Client: The target is a bacterial PPM-type phosphatase domain-containing protein: MIVARGLQMVDNEIAQNCVSEIAKHSPFGKEGISFEIQDDFQFVLLSVVTDGVSDVSPLDRKRIAALVDGIVPKRSGEYSWMVNFTLNGKIFDSYFGGDLLSPDSGL
The starting antibody Fv is: VH: QVQLVQSGAEVKKPGASVKVSCKASGYTFTGYFIHWVRQAPGQGLEWMGWIDPSDGDTNYAQKVQGRVTMTADTSTSTAYMDLRSLRSDDTAVYYCARPESLIGLVVWGQGTTVTVSS VL: DIVMTQTPLSLSVTPGQPASISCKSSQSDLESDGFTFYYWYLQKPGQPPQLLIYEASNRYSGVPDRFSGSGSGTDFTLKISRVEAEDVGIYYCMQNFRGSYTFGQGTKVEIK

Folding the sequences together gives this model.
Amino acid sequence: MIVARGLQMVDNEIAQNCVSEIAKHSPFGKEGISFEIQDDFQFVLLSVVTDGVSDVSPLDRKRIAALVDGIVPKRSGEYSWMVNFTLNGKIFDSYFGGDLLSPDSGL
Amino acid sequence: QVQLVQSGAEVKKPGASVKVSCKASGYTFTGYFIHWVRQAPGQGLEWMGWIDPSDGDTNYAQKVQGRVTMTADTSTSTAYMDLRSLRSDDTAVYYCARPESLIGLVVWGQGTTVTVSS
Amino acid sequence: DIVMTQTPLSLSVTPGQPASISCKSSQSDLESDGFTFYYWYLQKPGQPPQLLIYEASNRYSGVPDRFSGSGSGTDFTLKISRVEAEDVGIYYCMQNFRGSYTFGQGTKVEIK
């Protein structure tokens, strides 16, 4: 595996670590969290299923985004991660982050 | 069918250790945490901790921190709880349990009785 | 240390009558902000616990609608609208706070 100097890539291990950290600190199990690595290993899209009547508040969703922000490598000029929250297959909230040129995306 | 099957009853002396097993079947073992919960005779439920079988990470209840080790063997889909320096107040039924996302602890093992007596 | 306090600790109920169990977390509102969730379990004699209510008010699959959960903040209630003989056992509330779990002391429900 070749790692570009000065760049930290988003691989399966980083994405799986996001899944595990969310599951460790929240009622979400790993089976309710999926991911896709995009943009030539520079971006991860996480999807969190909230199906069922959920008391997952905006604060809880923000805290999940903060866990992801602490794990995924940052890059310049573009976000490196997104977290989508879904209910019955539809996205109802999203968080973005990991751009060194942007302070945060609502964190 | 999701199942958790635990090892048999144990009788131990104070100061010994006990290792309880929990064999999982019917699902992807590394995809779910395993929790351990105990119940002393005539007492309530006490959460002891969880293990993530995928990476071996654990979170222990403060009361048992330092005396408990939770492990998982992914080749046999078996979780273990090892409790050391046993005391008489460790006498309990020990359960393993698997959570479901958002829903909580749903699948429980049958329980393992551990008796600590001199 | 979080303590989950249930009241009452014991109930003796005439069949067909309602029952109500309260649960209170010792956690402050500020400390409970984010990733704090509440559950109710029933342990029938000789059995492992079984889930009744998750996230304070949602009935688990197969749980009869005579069971209902309610509450907010640190105060939660389980109600049984008409107690039946099969409802006998010990009821536990449980808090999940950021991946750490705490059970209440339990409430024993008996038929009179």
């Amino acid at each position: 595996m070749i790692v570009a100097r000065g760049l930290q890539m988003v691989d399966n291990e980083i994405a799986q670590n996001c899944v595990s950290e969310i599951a460790k600190h929240s009622p979400f199990g790993k089976e309710g969290i999926s991911f896709e690595i995009q943009d030539d290993f520079q971006f991860v899209l996480l999807s969190v299923v909230t199906d069922g009547v959920s008391d997952v508040s905006p604060l809880d969703r923000k805290r999940i985004a903060a866990l992801v922000d602490g794990i995924v490598p940052k890059r310049s000029g573009e976000y490196s991660w997104m977290v989508n929250f879904t209910l019955n297959g539809k996205i109802f909230d999203s968080y973005f982050g990991g751009d060194l040129l942007s302070p945060d995306s609502g964190l | 069918q999701v199942q958790l099957v635990q090892s048999g009853a144990e009788v131990k002396k104070p100061g010994a250790s006990v290792k309880v097993s929990c064999k999982a079947s019917g699902y992807t073992f590394t995809g779910y945490f395993i929790h351990w919960v105990r119940q002393a005779p005539g007492q309530g439920l006490e959460w002891m901790g969880w293990i993530d079988p995928s990476d071996g990470d654990t979170n222990y209840a403060q009361k048992v921190q330092g005396r408990v080790t939770m492990t998982a063997d992914t080749s046999t889909s078996t979780a273990y709880m090892d409790l050391r320096s046993l005391r008489s107040d460790d006498t309990a039924v020990y359960y393993c349990a698997r959570p479901e996302s958002l829903i909580g602890l749903v699948v429980w093992g049958q329980g393992t009785t551990v008796t600590v007596s001199s | 240390d979080i303590v989950m306090t249930q009241t009452p600790l014991s109930l003796s109920v005439t069949p067909g009558q309602p029952a109500s169990i309260s649960c209170k977390s010792s956690q402050s509102d500020l400390e409970s902000d984010g990733f704090t969730f509440y559950y109710w379990y029933l342990q029938k004699p000789g059995q492992p616990p079984q889930l009744l209510i998750y996230e304070a008010s949602n009935r688990y699959s197969g749980v009869p609608d005579r069971f209902s959960g309610s509450g907010s903040g640190t105060d939660f209630t389980l109600k049984i609208s008409r107690v039946e003989a099969e409802d006998v056992g010990i009821y536990y509330c449980m808090q999940n706070f950021r991946g750490s779990y705490t059970f209440g002391q339990g409430t024993k429900v008996e038929i009179k």

Consultant: All the complexes here are modelled, so structures and binding outcomes alike are predictions rather than measurements.

Client: Numbering each chain sequentially, is the light-chain F37Y mutant a better binder than the starting sequence?

Consultant: No, it's predicted to be a poorer binder. Light-chain Phe37, in CDR-L1, rests against target Pro27. Tyrosine keeps the ring and adds a hydroxyl, but the mutant has no reliable pose, so contacts don't explain the loss. The start remains the parent sequence.

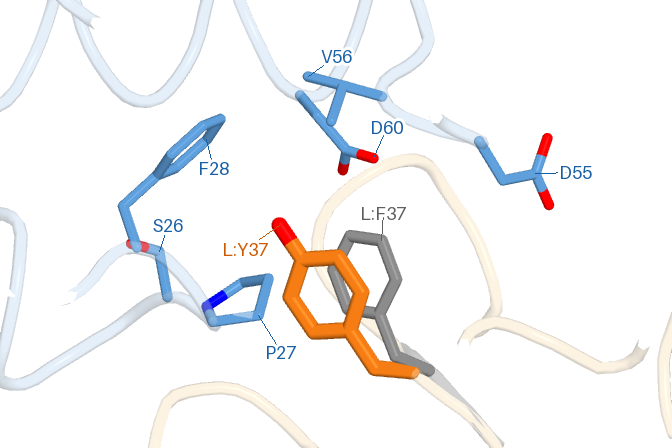
Light-chain F37Y laid onto the parent's pose, with the old side chain gray, the new one orange, and target residues including Pro27 and Asp60 blue. The close-ups each come from a single predicted structure, whose polar contacts are dashed; only those that persist from model to model count as bonds in the text.

Client: Would heavy-chain S101G tighten or loosen the grip on the target?

Consultant: Loosen it greatly, by prediction. Heavy-chain Ser101, in CDR-H3, lies against target Gly29 and hydrogen-bonds to its backbone, while its own backbone bonds to target Glu31. The mutant can't be placed with confidence, but glycine lacks the hydroxyl and may make the loop too flexible.

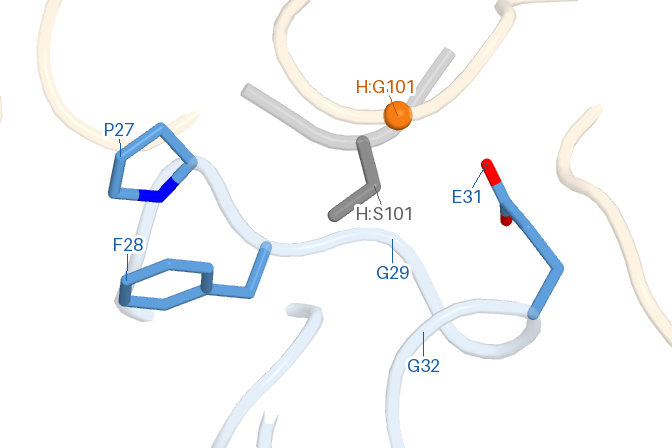
Heavy-chain S101G with target Pro27, Phe28, Gly29 and Glu31.

Client: Is heavy-chain Y32D with light-chain G34A an improvement over the parent sequence?

Consultant: No, it's a large predicted step backward. Heavy-chain Tyr32, in CDR-H1, leans on target Glu31, where aspartate would replace a broad ring with a like charge. Light-chain Gly34, in CDR-L1, only grazes target Leu59, Asp60 and Arg63. The new arrangement is uncertain, and either substitution could be responsible.

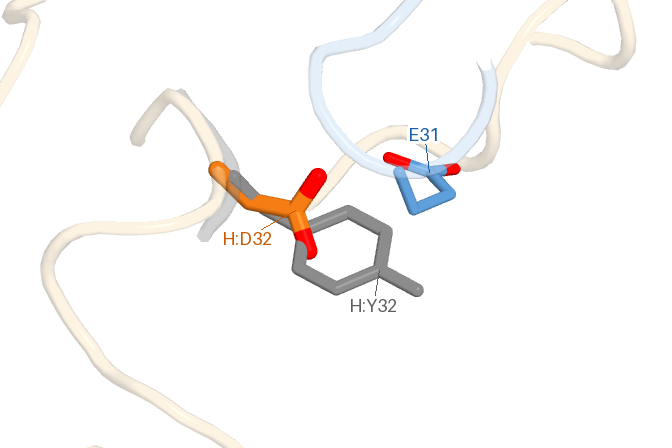
Heavy-chain Y32D with target Glu31.

Client: Does heavy-chain Y32K lose or gain affinity?

Consultant: It loses a great deal of predicted affinity. Lysine might seem a natural partner for target Glu31, yet no dependable complex emerges. I infer that the tyrosine ring's packing matters more here than a complementary charge.

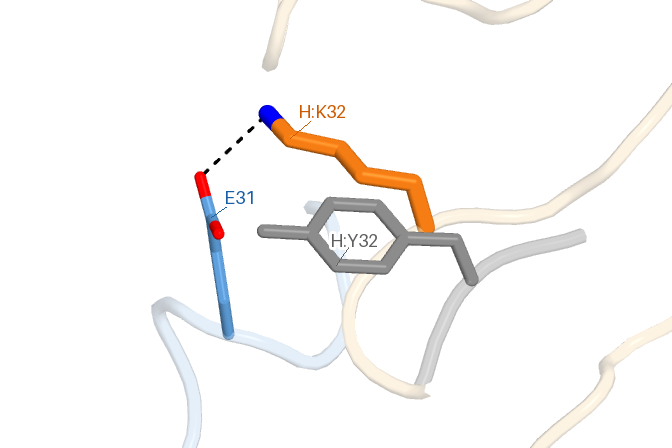
Heavy-chain Y32K with target Glu31.

Client: What happens to binding with heavy-chain Y32V plus light-chain F37L and N58R?

Consultant: Predicted binding decreases sharply. The rings that meet target Glu31 and Pro27 both become smaller aliphatic groups, while light-chain Asn58, in CDR-L2, has no consistent contact to lose. Lost aromatic packing is a plausible cause, but the pose is unresolved and the effects can't be separated.

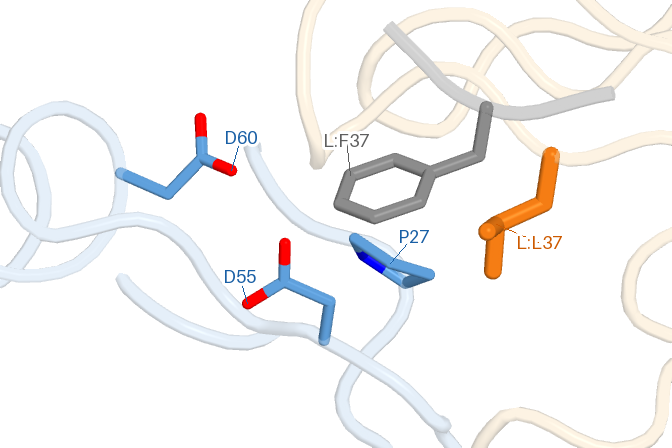
Light-chain F37L with target Pro27, Asp55 and Asp60.

Client: Does heavy-chain S54D with light-chain G34Y make a better binder?

Consultant: No, a far poorer one in the predictions, with no trustworthy pose. Heavy-chain Ser54, in CDR-H2, hydrogen-bonds to target Lys30, which aspartate could in principle attract. However, that loop already carries heavy-chain Asp52, Asp55 and Asp57, and may not accommodate another acid. Tyrosine at light-chain 34 could also crowd the target helix around Asp60.

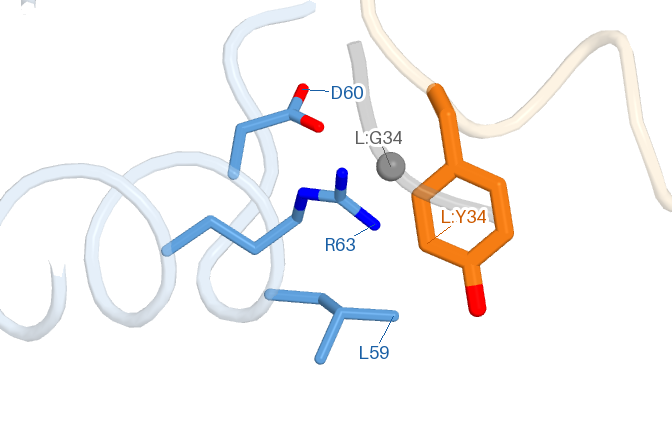
Light-chain G34Y with target Leu59, Asp60 and Arg63.

Client: Would heavy-chain T30S with light-chain F35Y tighten or loosen the grip?

Consultant: The modelled grip loosens a lot. Heavy-chain Thr30 bonds to target Lys30 through its backbone, which serine could also do. Light-chain Phe35, in CDR-L1, nestles among target His25, Ser26, Asp60, Arg63 and Ile64. An added hydroxyl might fit badly in such close surroundings, though the mutant's contacts are uncertain and neither substitution appears alone.

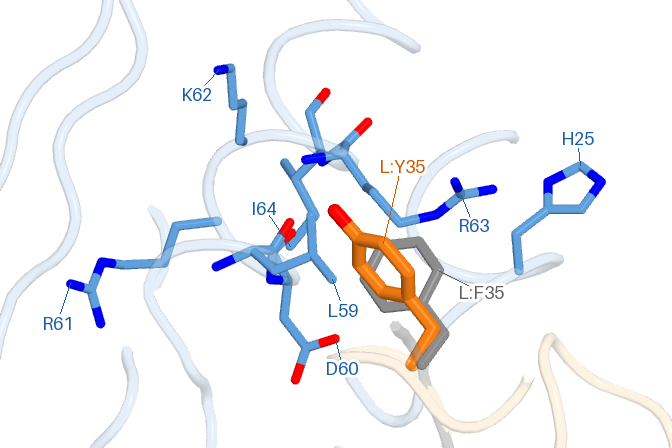
Light-chain F35Y laid onto the parent's pose, with target His25, Asp60, Arg63 and Ile64.

Client: Are heavy-chain D55T and D57N with light-chain Y54H an improvement?

Consultant: No, they're computed to be a big step backward. Both CDR-H2 aspartates form salt bridges with target Lys24, which neutral replacements cannot keep. That may outweigh any relief of the repulsion between heavy-chain Asp57 and target Glu21. Light-chain Tyr54, a framework residue skimming target Gly52 and Val53, could contribute too, and there is no firm pose to judge from.

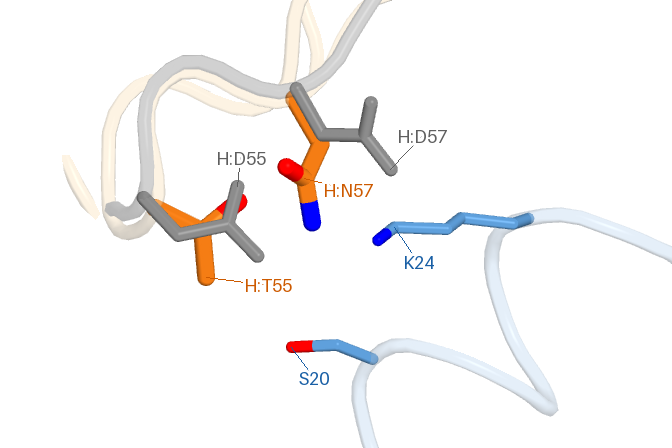
Heavy-chain D55T and D57N laid onto the parent's pose, with target Ser20 and Lys24.

Client: Does heavy-chain G31D with light-chain G99H lose or gain affinity?

Consultant: It's predicted to lose affinity heavily. Heavy-chain Gly31, in CDR-H1, brushes target Lys30 and Glu31, and light-chain Gly99, in CDR-L3, brushes target Lys24 and His25. Histidine may be too bulky so near that helix, but this is conjecture for a paired change with no settled structure.

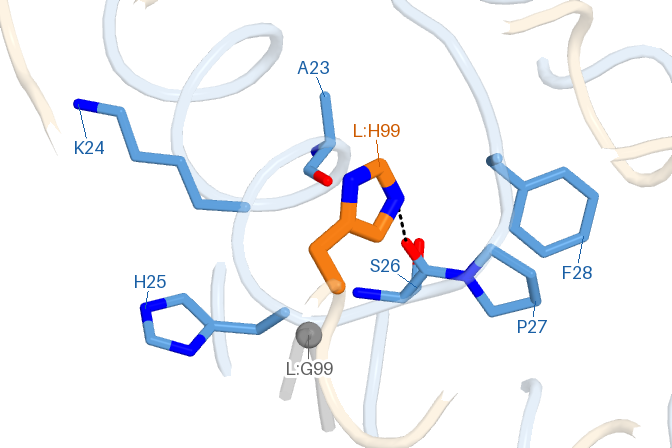
Light-chain G99H with the target stretch from Ala23 to Phe28.

Client: What happens to binding with light-chain G34I alone?

Consultant: Expected binding decreases. The glycine makes only glancing contact with target Leu59, Asp60 and Arg63, and the isoleucine's placement is unclear. Glycine's value probably lies in its small size or the loop shape it permits, which would also fit the mutants carrying alanine and tyrosine here.

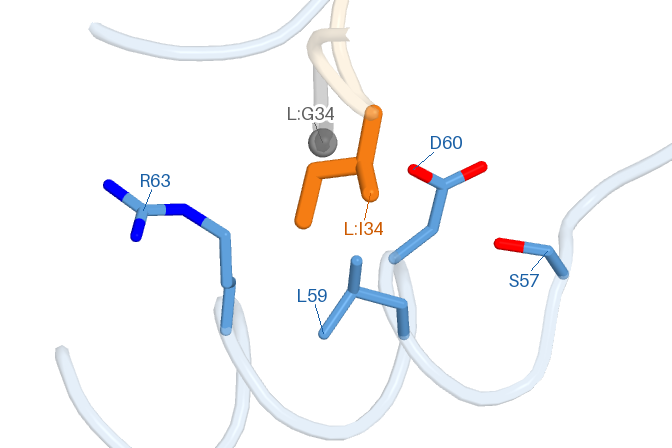
Light-chain G34I with target Ser57, Leu59, Asp60 and Arg63.

Client: Is heavy-chain S101Y with light-chain D33V and N58V a better binder?

Consultant: No, it's predicted to be much poorer, and its pose is undetermined. Light-chain Asp33, in CDR-L1, hardly reaches target Leu59, and light-chain Asn58 has no stable partner. Tyrosine seems too long to reproduce serine's hydrogen bond to target Gly29. Together with the glycine result, that suggests a need for a small polar side chain, though the valines may share the blame.

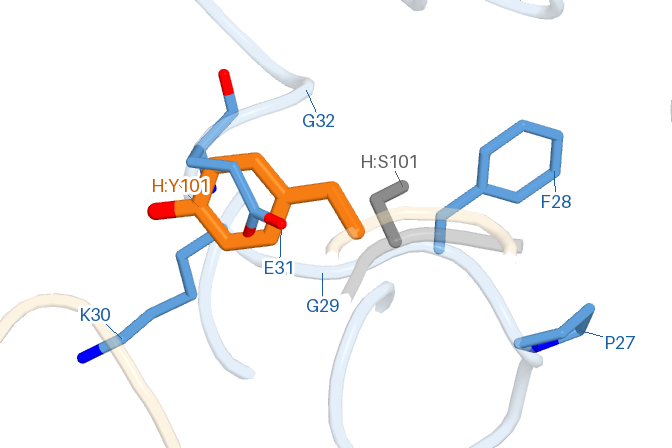
Heavy-chain S101Y laid onto the parent's pose, with the target stretch from Pro27 to Gly32.

Client: Would heavy-chain S54G tighten or loosen the grip?

Consultant: Tighten it, according to the prediction. Serine's hydrogen bond to target Lys30 disappears, and glycine scarcely meets that residue, so the contacts don't account for the gain. Perhaps glycine lets CDR-H2 turn more comfortably than serine or aspartate does. This mutant becomes the parent sequence.

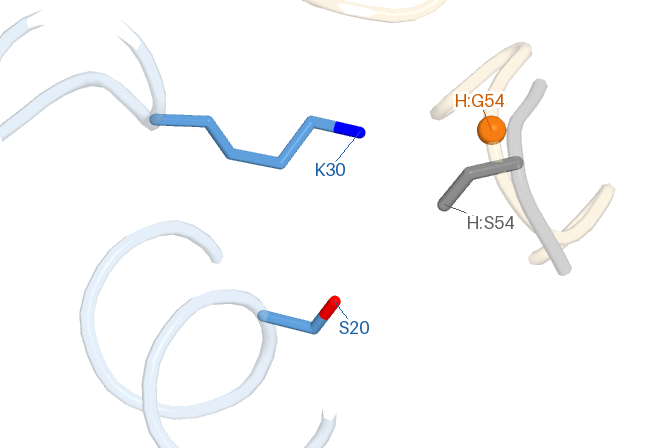
Heavy-chain S54G with target Ser20 and Lys30.

Client: Is heavy-chain F33Y with light-chain G34N an improvement over that parent sequence?

Consultant: No, it's a major step backward in modelled binding, without a convincing pose. Heavy-chain Phe33, in CDR-H1, sits against target Ala23, Lys24 and Lys30, where a hydroxyl may lack room. Light-chain Gly34 just grazes target Asp60, but replacing it was already unfavorable with isoleucine. Either substitution could do the damage, and neither is kept.

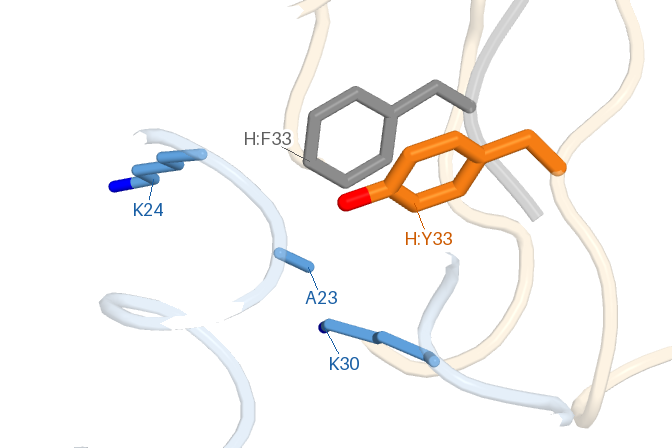
Heavy-chain F33Y with target Ala23, Lys24 and Lys30.

Client: Does heavy-chain G31D with light-chain F37Y lose or gain affinity?

Consultant: It gains predicted affinity, and both substitutions join the parent sequence. Light-chain Tyr37 keeps the ring contact with target Pro27 and adds a hydrogen bond to target Asp60. Heavy-chain Asp31, like the glycine, only skims target Lys30 and Glu31. Elsewhere, light-chain Phe35 reaches target Leu67, and light-chain Arg98 is no longer close to the like-charged target Arg63.

The new hydrogen bond looks useful, but F37Y alone ranks below the start, as does G31D paired with light-chain G99H. The benefit seems to depend on context, possibly including heavy-chain S54G, so neither substitution earns sole credit.

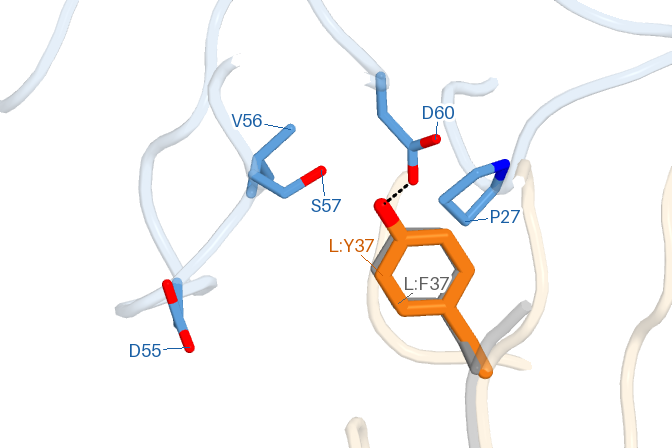
Light-chain F37Y with target Pro27, Asp55, Val56, Ser57 and Asp60.

Client: What happens to binding with heavy-chain P99F plus light-chain D33K and R98D?

Consultant: Computed binding increases, and all three carry forward. Heavy-chain Pro99, in CDR-H3, has only marginal contact with target Glu31, whereas phenylalanine settles against target Pro27, a good partner for an aromatic ring. In the parent sequence, light-chain Asp33 has a salt bridge and a backbone hydrogen bond to target Arg63, and lysine gives up both. The backbones of light-chain Glu31 and Ser32 bond to that arginine instead.

Light-chain Phe35 gains contact with target Pro27 but loses its backbone bond to target Asp60. Light-chain residue 98, in CDR-L3, stays at the fringe of target Lys24 and His25, where a negative charge may be more welcome. The individual contributions remain unknown.

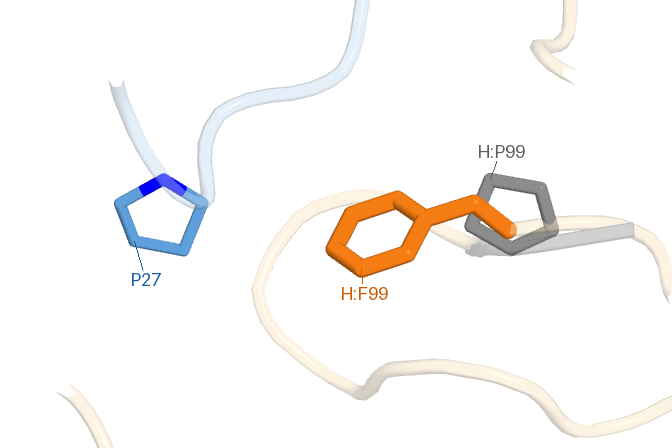
Heavy-chain P99F with target Pro27.

Client: Which design is best overall?

Consultant: That mutant, which has a confidently modelled interface and is predicted to bind far better than the start. It carries heavy-chain G31D, S54G and P99F, with light-chain D33K, F37Y and R98D.

Its sequence is: VH: QVQLVQSGAEVKKPGASVKVSCKASGYTFTDYFIHWVRQAPGQGLEWMGWIDPGDGDTNYAQKVQGRVTMTADTSTSTAYMDLRSLRSDDTAVYYCARFESLIGLVVWGQGTTVTVSS VL: DIVMTQTPLSLSVTPGQPASISCKSSQSDLESKGFTYYYWYLQKPGQPPQLLIYEASNRYSGVPDRFSGSGSGTDFTLKISRVEAEDVGIYYCMQNFDGSYTFGQGTKVEIK

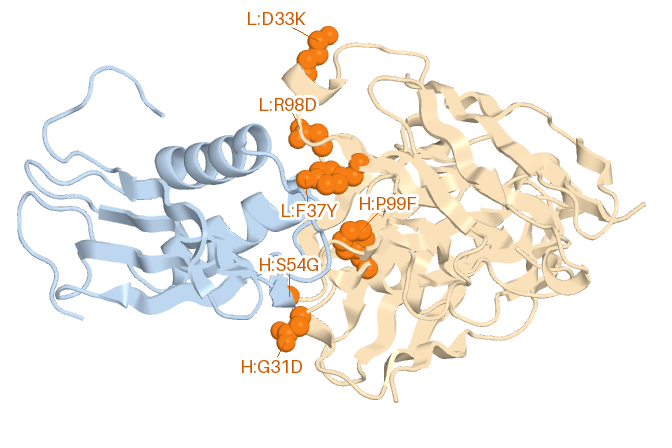
The whole final complex, with the target pale blue, the binder pale orange, and side chains that differ from the start as orange spheres.

Client: So what does this target want from a binder?

Consultant: The predictions favor aromatic and hydrophobic side chains around target Pro27, supplied by heavy-chain Phe99 and Leu102 and light-chain Phe35 and Tyr37. In this background, that tyrosine also hydrogen-bonds to target Asp60. Target Lys24 and Lys30 suit a combination of rings and acids: heavy-chain Phe33 and Trp50 provide packing, while heavy-chain Asp57 and Asp52 provide salt bridges. Near target Gly29 and Glu31, the preference is for a small hydrogen-bonding serine at heavy-chain 101 and a tyrosine ring at heavy-chain 32.

They also favor glycine at heavy-chain 54 and at light-chain 34, where the CDR-L1 backbone holds target Arg63. Light-chain Gly99, whose backbone bonds to that of target His25, looks worth keeping too.

They disfavor replacing heavy-chain Tyr32 or Ser101 and adding bulk at light-chain 34. On weaker evidence, drawn only from combined substitutions, they also argue against neutralizing the CDR-H2 acids near target Lys24 or adding a hydroxyl to heavy-chain Phe33 or light-chain Phe35.